A phenylalanine on a target helix offers its aromatic ring to two side chains of a 92-residue minibinder. The target is an EF-hand domain-containing protein from Brassicaceae, possibly just one domain of it.

Target sequence: MQELNEAAIAYYNNGSTDQQNLAWQFFLSMDGDGNGRVSFQEYTDFLCRTTGLAWVRREMFQELDRNRDGQLDFWEVLTLYYVARTRTIGCRTCLQPLIGLYFTCVTCFESQCVCDTFDLCVNCYMRRNYNHPHRVFLDSFVLLRSKRSHPPLVR

Starting binder: GPPPPSAEEIAEWFKAVLRANRLMHRGELLLEIAEGRGYDISEAERGRMRASVRNLQRLHDQLDALDLDMEDVLDDMEEIIAQMAEVLRRAQ

Predicted complex (target, then binder):
Amino acid sequence: MQELNEAAIAYYNNGSTDQQNLAWQFFLSMDGDGNGRVSFQEYTDFLCRTTGLAWVRREMFQELDRNRDGQLDFWEVLTLYYVARTRTIGCRTCLQPLIGLYFTCVTCFESQCVCDTFDLCVNCYMRRNYNHPHRVFLDSFVLLRSKRSHPPLVR
Amino acid sequence: GPPPPSAEEIAEWFKAVLRANRLMHRGELLLEIAEGRGYDISEAERGRMRASVRNLQRLHDQLDALDLDMEDVLDDMEEIIAQMAEVLRRAQ
Repeated sequence: MQELNEAAIAYYNNGSTDQQNLAWQFFLSMDGDGNGRVSFQEYTDFLCRTTGLAWVRREMFQELDRNRDGQLDFWEVLTLYYVARTRTIGCRTCLQPLIGLYFTCVTCFESQCVCDTFDLCVNCYMRRNYNHPHRVFLDSFVLLRSKRSHPPLVR
Repeated sequence: GPPPPSAEEIAEWFKAVLRANRLMHRGELLLEIAEGRGYDISEAERGRMRASVRNLQRLHDQLDALDLDMEDVLDDMEEIIAQMAEVLRRAQ
């Protein structure tokens, strides 16, 4: 998480004035009482409203709160903004950015009628910590190999 | 100048960008599959698939502004995804 936050800060610093203003507006939309901090309740309200989750796990908030004061300042929120701007996908349960290996629902991936994917971090997959009707998951590497390498004769 | 965006507008933007991220991801995976050796896909078709990913990227980049009709952008991205998936389906 620290490396991702460092990348988010660098992304912000190299952004245009308009991009930097959007980052500030994103933070301010979460800071409901205007005190320059985002509480866990404000974070939960925003994410439930935007992601449709009935509740939001505390683990992501705790990872963003690097100074462990129980609230997020602008610089800590910037990681969430960066995820949104850089096409990084998140775990459908805990919102952890999926940068390395992750699990994806094979049924959703193969559906012609569903444009979305359903992806989980390794931890949420291992603990069965998700609410999803399908049960067949593969890690991203195995899924791509199974689709790219049909009969062995291609090799 | 234009008024600052409302909290509701920011929430709708964030929701749209998260969906666009998943569409972009699926497009990239579809291209990676098409670049593999297991499908009977011509080099011209691979070229069109690469162009489709570039088009997805241009559409995703349009979500830098809040005054955009985000559903139109998402609908265009979904159309591209459907076309890419059909190429792979027919190649099997």

Each effect rests on a prediction of the interface, so structures and outcomes alike are computed, not measured. Every round is compared with the parent sequence, the best design so far. Residues are the binder's unless assigned to the target.

Problem 1. Weaker or stronger: the binder with Val17Leu/Met24Leu/Leu29Met/Gln57Glu?

Solution. Predicted stronger, so this becomes the parent sequence. In helix 1, Val17 only grazes target Ala84, whereas the longer leucine rests against target Ala84 and Arg85. Met29 keeps leucine's contact with target Phe109, and positions 24 and 57 have no lasting contact. Better filling at 17 is plausible, but no mutation is tested alone.

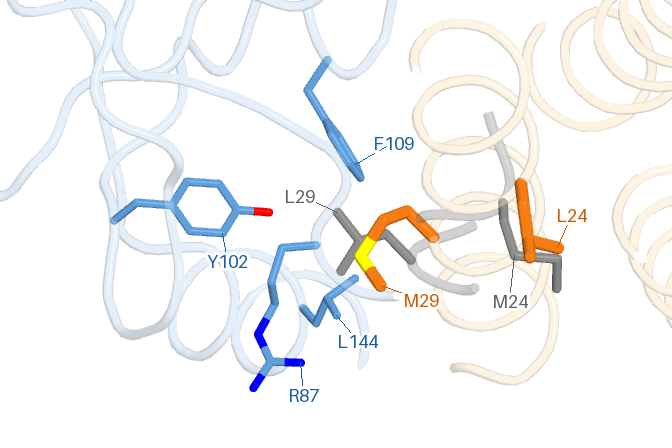
Leu29Met and Met24Leu near target Arg87, Tyr102, Phe109 and Leu144, with old side chains gray, new ones orange and target residues blue. Each close-up shows one of several predicted models, with close polar atoms joined by dashes; the description keeps to bonds found in a majority of the models.

Problem 2. Is binding preserved, improved or reduced following Arg37Pro/Met70Phe?

Solution. Improved, by prediction, and both are kept. Loop residue 37 goes from no stable contact to brushing target His150, while position 70 in helix 3 stays uninvolved. Leu18 gains target Thr51, and Asn21 hydrogen-bonds to the backbone of target Arg87. Proline may stiffen the loop, though either mutation could be responsible.

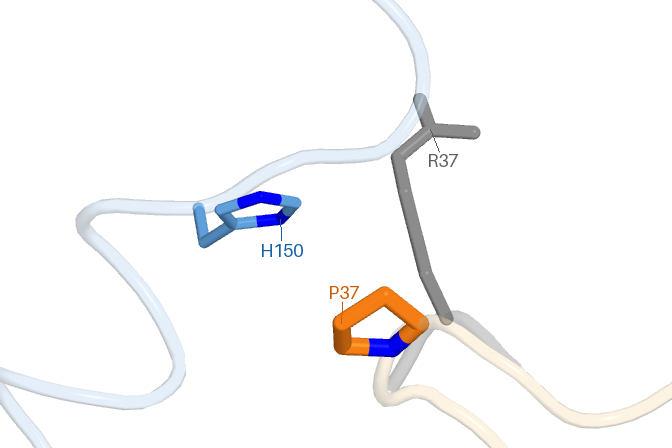
Arg37Pro beside target His150, with the old binder overlaid on the new pose.

Problem 3. Does Ile41Val do anything to binding at all?

Solution. Yes, it is predicted to weaken it, and Ile41 stays. Neither side chain at this loop position holds onto the target, yet Leu18 loses target Trp55 and Met29 loses target Thr117. The missing carbon may matter for the binder's own packing.

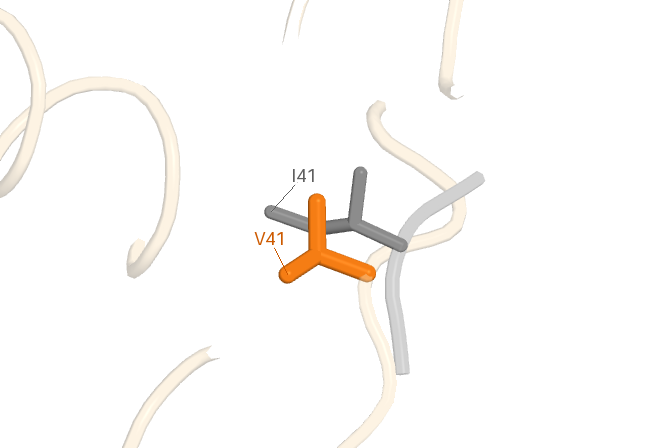
Ile41Val, with no target residue near enough to draw.

Problem 4. What verdict would you give Lys15Ile/Arg26Trp/Ala65Val/Leu88Glu?

Solution. Very unfavorable: predicted binding falls sharply, and the set is dropped. In helix 1, position 15 retains target Thr50, and Trp26 lies against target Cys115 and Asp116, where arginine only skims the surface. Val65 meets target Asp18 and Glu88 grazes target Gln112. Phe14 and Leu18, however, lose target Leu47 and Trp55 respectively, so the new bulk may unseat the helix.

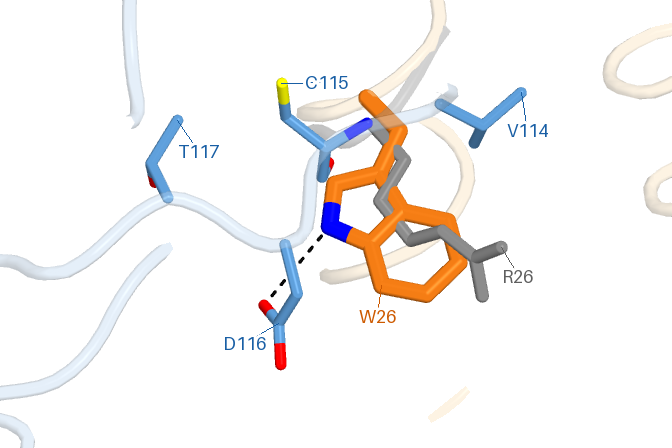
Arg26Trp beside target Val114, Cys115, Asp116 and Thr117.

Problem 5. Would Pro5Gly/Phe14His/Leu18Phe/Arg26Pro be a gain or a loss?

Solution. A large predicted loss, and none is kept. The complex can no longer be modelled reliably. In the parent sequence, Pro5 touches target Gln25, Leu18 meets target Thr51 and Trp55, and Phe14 fills a largely nonpolar pocket including target Phe26, Phe46, Leu47 and Ala84. Polar histidine probably suits that pocket poorly, and proline at 26 could kink helix 1.

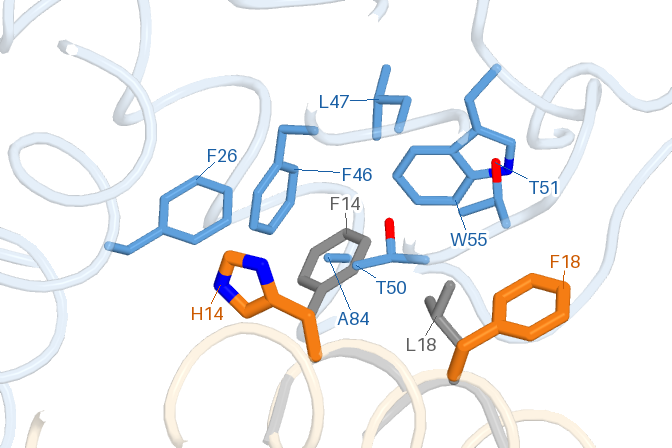
Phe14His and Leu18Phe overlaid on the earlier pose, near target Phe26, Phe46, Thr51 and Trp55.

Problem 6. What's the binding verdict on Gly47Ala/Ala85Gln?

Solution. Unfavorable: weaker predicted binding, so the parent sequence stands. Position 47 in helix 2 makes no lasting contact either way. In helix 3, position 85 trades a glancing touch on target Val114 for equally faint ones on target Phe109, Ser111 and Gln112. The binder shifts, and Phe14 loses target Leu47 and Trp55 while gaining target Leu80.

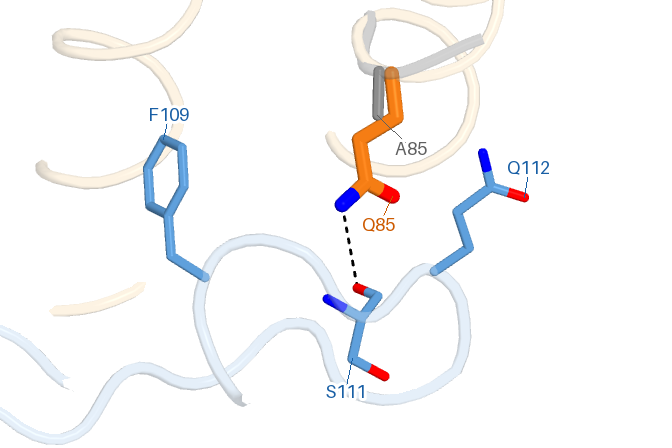
Ala85Gln near target Phe109, Ser111 and Gln112, with the old binder overlaid on the new pose.

Problem 7. Weaker or stronger: the binder with Ala65His/Ala82Arg/Ala85Gln?

Solution. Stronger in the prediction, and all three carry forward. Gln85 now hydrogen-bonds to the backbone of target Ser111, which alanine's side chain cannot do. Arg82 brushes target Gln112 and Cys115, and His65 gives up a faint contact with target Leu22. The binder shifts again, bringing Ala11 onto target Arg49. Since Gln85 also appears in the weaker round 6, its value may depend on its companions.

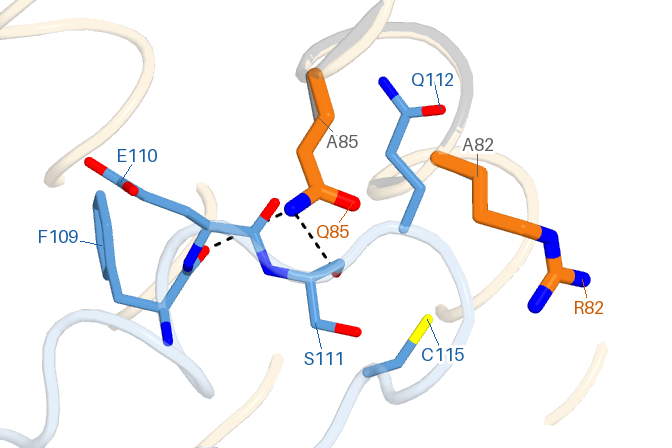
Ala85Gln and Ala82Arg near target Ser111, Gln112 and Cys115, with the old binder overlaid on the new pose.

Problem 8. Is binding preserved, improved or reduced following Ala7Pro/Gly36Glu/Pro37Asp/Tyr39Phe?

Solution. Preserved, as modelled, and the parent sequence is unchanged. Position 7 still touches target Ser29. In the loop, Glu36 forms a salt bridge with target Arg148, Asp37 loses proline's light contacts, and Phe39 stays against target Lys147 without tyrosine's hydrogen bond to its backbone. Gains and losses may cancel.

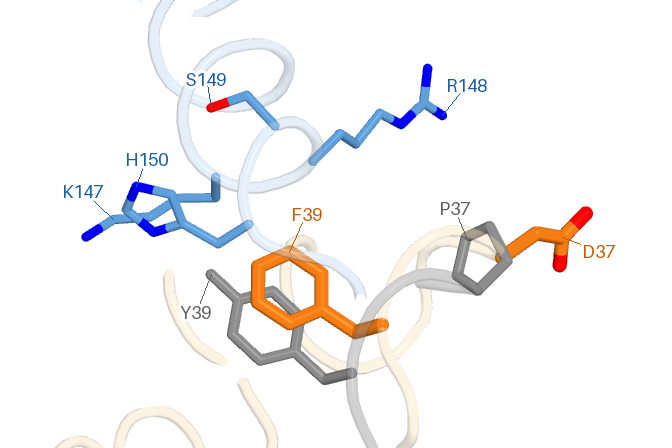
Tyr39Phe and Pro37Asp near target Lys147, Arg148, Ser149 and His150.

Problem 9. Does Met29Asp do anything to binding at all?

Solution. Yes, it greatly weakens predicted binding, so Met29 stays. Methionine reaches from helix 1 to target Phe109, Leu143 and Leu144, whereas aspartate retains only the last, and His25 loses target Tyr102. A short, charged side chain probably covers this greasy patch poorly and is costly to strip of water.

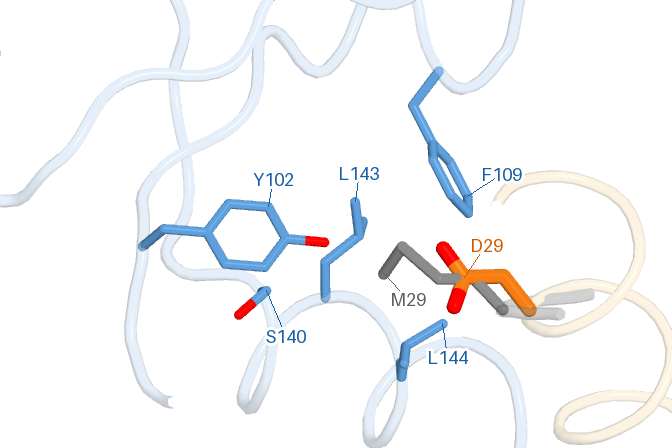
Met29Asp near target Phe109, Leu143 and Leu144.

Problem 10. What verdict would you give His60Arg?

Solution. Neutral: predicted binding is flat, and His60 stays. Histidine in helix 2 leans on target Arg87, while arginine, perhaps repelled, makes no lasting contact. New salt bridges, from Glu28 to target Arg87 and from Arg48 to target Glu110, may compensate.

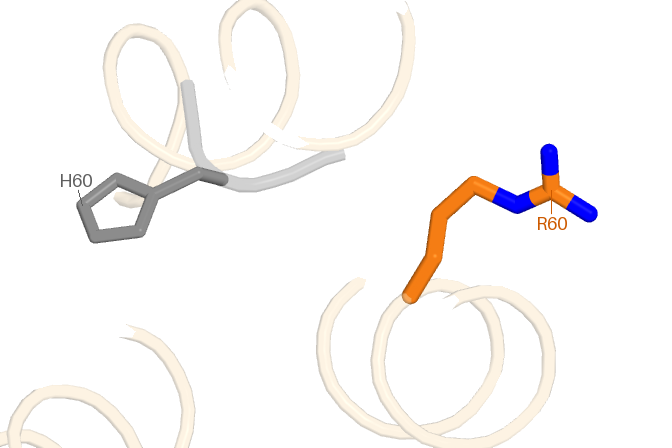
His60Arg, with the old binder overlaid on the new pose and no target residue near enough to draw.

Problem 11. Would His60Tyr be a gain or a loss?

Solution. A large predicted loss, and it is discarded. Tyrosine hydrogen-bonds to the backbone of target Arg85, but the binder moves: Trp13 loses that arginine and Asn21 stops resting on target Arg87. Given round 10, losing histidine is unlikely to be the cause. The larger rigid ring may push the binder into a poorer position.

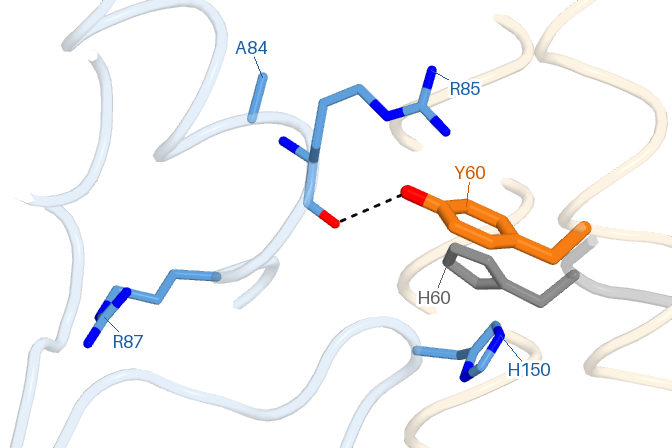
His60Tyr near target Ala84, Arg85, Arg87 and His150.

Problem 12. What's the binding verdict on Asn21His/Tyr39Asp?

Solution. Strongly unfavorable: much weaker predicted binding, so neither is adopted. Asn21 in helix 1 hydrogen-bonds to the backbone of target Ala84 and Thr88. Histidine contacts more of that region, but Asp39 abandons target Lys147, His25 loses target Tyr102 and Met29 loses target Leu143. Crowding at 21 or the missing ring at 39 could each contribute.

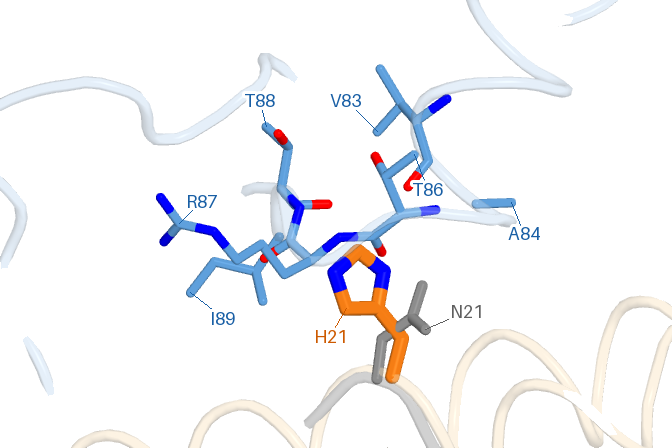
Asn21His near target Val83, Ala84, Thr86, Arg87, Thr88 and Ile89.

Problem 13. Weaker or stronger: the binder with Leu24Met/Pro37Lys/Ile80Thr?

Solution. Predicted weaker, and the parent sequence stands. Leu24 now rests on target Arg87, which methionine only skims. Lys37 brings a positive charge near target Arg148. Position 80 has no lasting target contact, though polar threonine might loosen helix 3. The three effects cannot be separated.

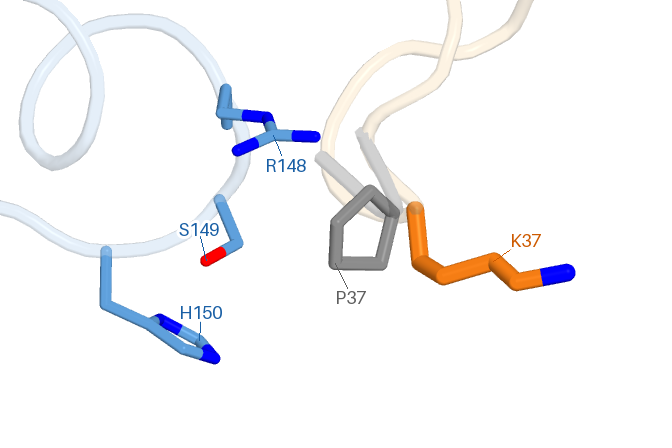
Pro37Lys near target Arg148, Ser149 and His150.

Problem 14. Is binding preserved, improved or reduced following Pro5Leu?

Solution. Reduced, by prediction, so Pro5 stays. Proline lies against target Gln25 just before helix 1. Leucine exchanges that packing for a hydrogen bond from its own backbone, and Ala11 loses target Arg49. Proline's rigidity may help position the start of the helix.

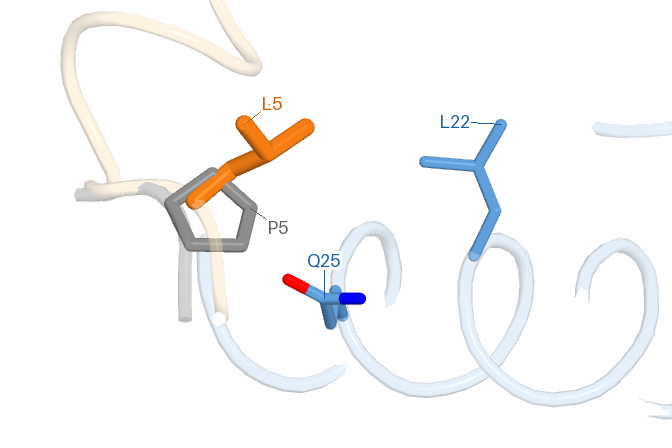
Pro5Leu near target Leu22 and Gln25.

Problem 15. Does Arg19Gln do anything to binding at all?

Solution. Yes, it weakens predicted binding sharply, and Arg19 is retained. Arginine in helix 1 forms a salt bridge with target Asp116, which shorter, uncharged glutamine does not replace. His25 also loses target Tyr102 and Leu30 loses target Phe109, suggesting that the charge pair steadies the helix farther along.

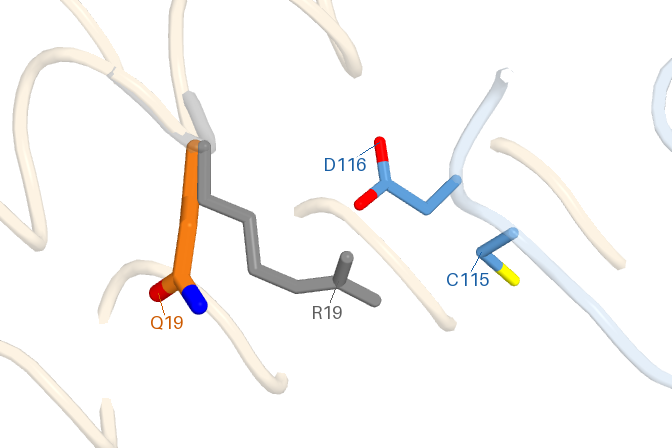
Arg19Gln near target Cys115 and Asp116.

Problem 16. What verdict would you give Phe14Val/Arg22Ala/Tyr39Phe/Glu57Leu?

Solution. Very unfavorable: predicted binding drops steeply, and the set is rejected. Val14 keeps target Phe26 and Thr50 but misses target Phe46 and Ala84. Ala22 touches target Cys115, giving up arginine's packing on target Ile89 and its salt bridge with target Asp116. Phe39 moves from target Lys147 to Arg148, and Leu57 loses a faint contact with target Arg87. The two shortened helix 1 side chains are plausible causes.

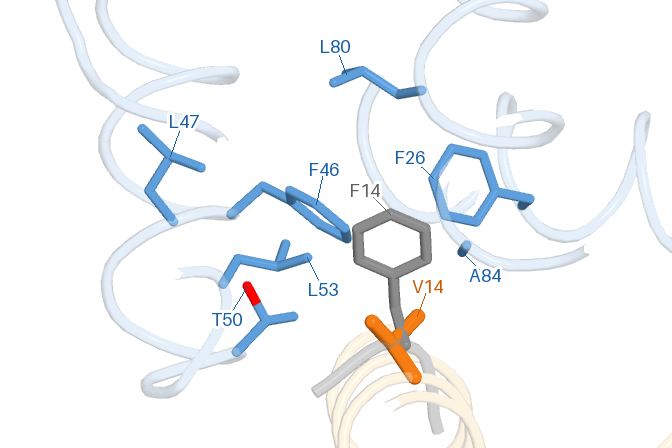
Phe14Val near target Phe26, Phe46, Thr50 and Ala84.

Problem 17. Would Phe14Leu/Glu57Asp be a gain or a loss?

Solution. A large predicted loss, and both are dropped. Leucine keeps most of phenylalanine's neighbors but loses target Ala84. Asp57 gains a salt bridge with target Arg87, which glutamate only brushes. The likelier cause is that leucine underfills the pocket, although it is not tested alone.

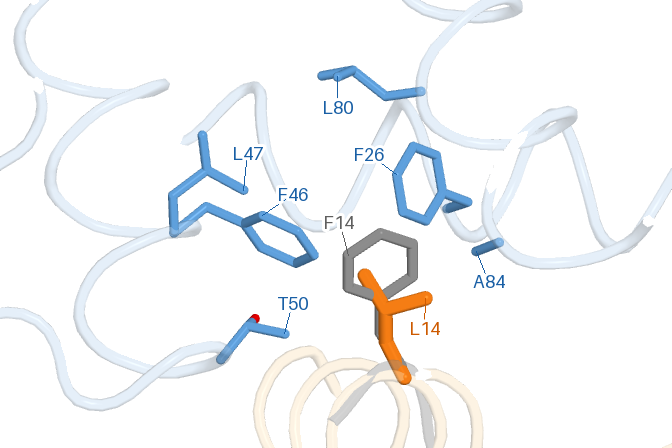
Phe14Leu near target Phe26, Phe46, Thr50 and Ala84.

Problem 18. What's the binding verdict on Leu68Val?

Solution. Favorable: stronger predicted binding, and it is kept. Neither side chain at this loop position has a lasting target contact, so the contacts leave the gain unexplained.

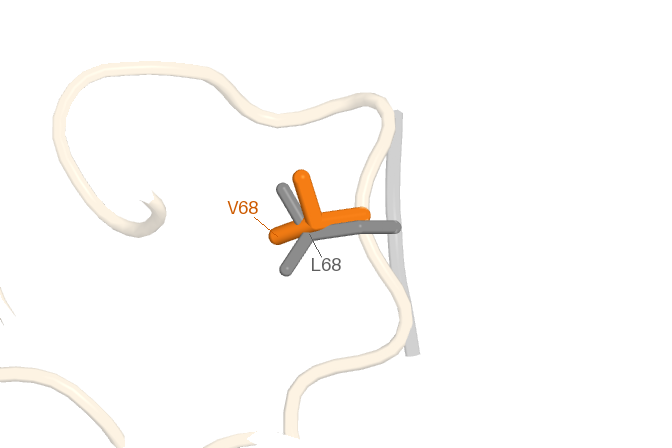
Leu68Val, with no target residue near enough to draw.

The best design combines rounds 1, 2, 7 and 18. Its interface is modelled with confidence, and its predicted binding is far stronger than the starting binder's.

Final sequence: GPPPPSAEEIAEWFKALLRANRLLHRGEMLLEIAEGPGYDISEAERGRMRASVRNLERLHDQLDHLDVDFEDVLDDMEEIIRQMQEVLRRAQ

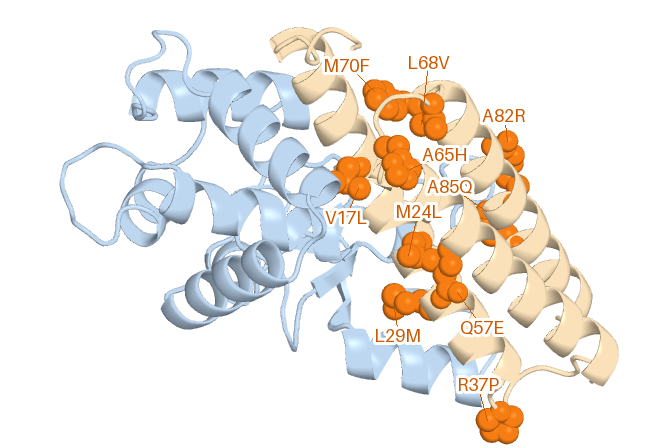
The final complex, with the target pale blue, the binder pale orange and side chains that differ from the start as orange spheres.

The predictions favor a long first helix joining two nonpolar patches. At one end, Ile10, Trp13, Phe14 and Leu17 cover the surface around target Phe26, Tyr81 and Ala84. Phenylalanine looks best at 14, although its replacements all come with other mutations. At the other end, Met29, Leu30 and Ile33 cover target Phe109 and its neighboring leucines, where position 29 needs a nonpolar side chain.

Between the patches, the predictions favor arginines at 19 and 22 facing target Asp116, with the clearest evidence for Arg19. Asn21, Arg26 and Gln85 supply hydrogen bonds to the target backbone, His25 bonds to target Tyr102, and Asp61 and Asp64 pair with target Arg87 and Arg85. Proline at 5, isoleucine at 41 and valine at 68 are also preferred. The changes to avoid are aspartate at 29, loss of charge at 19, tyrosine at 60 and probably a smaller side chain at 14. A new hydrogen bond or salt bridge does not by itself ensure stronger predicted binding.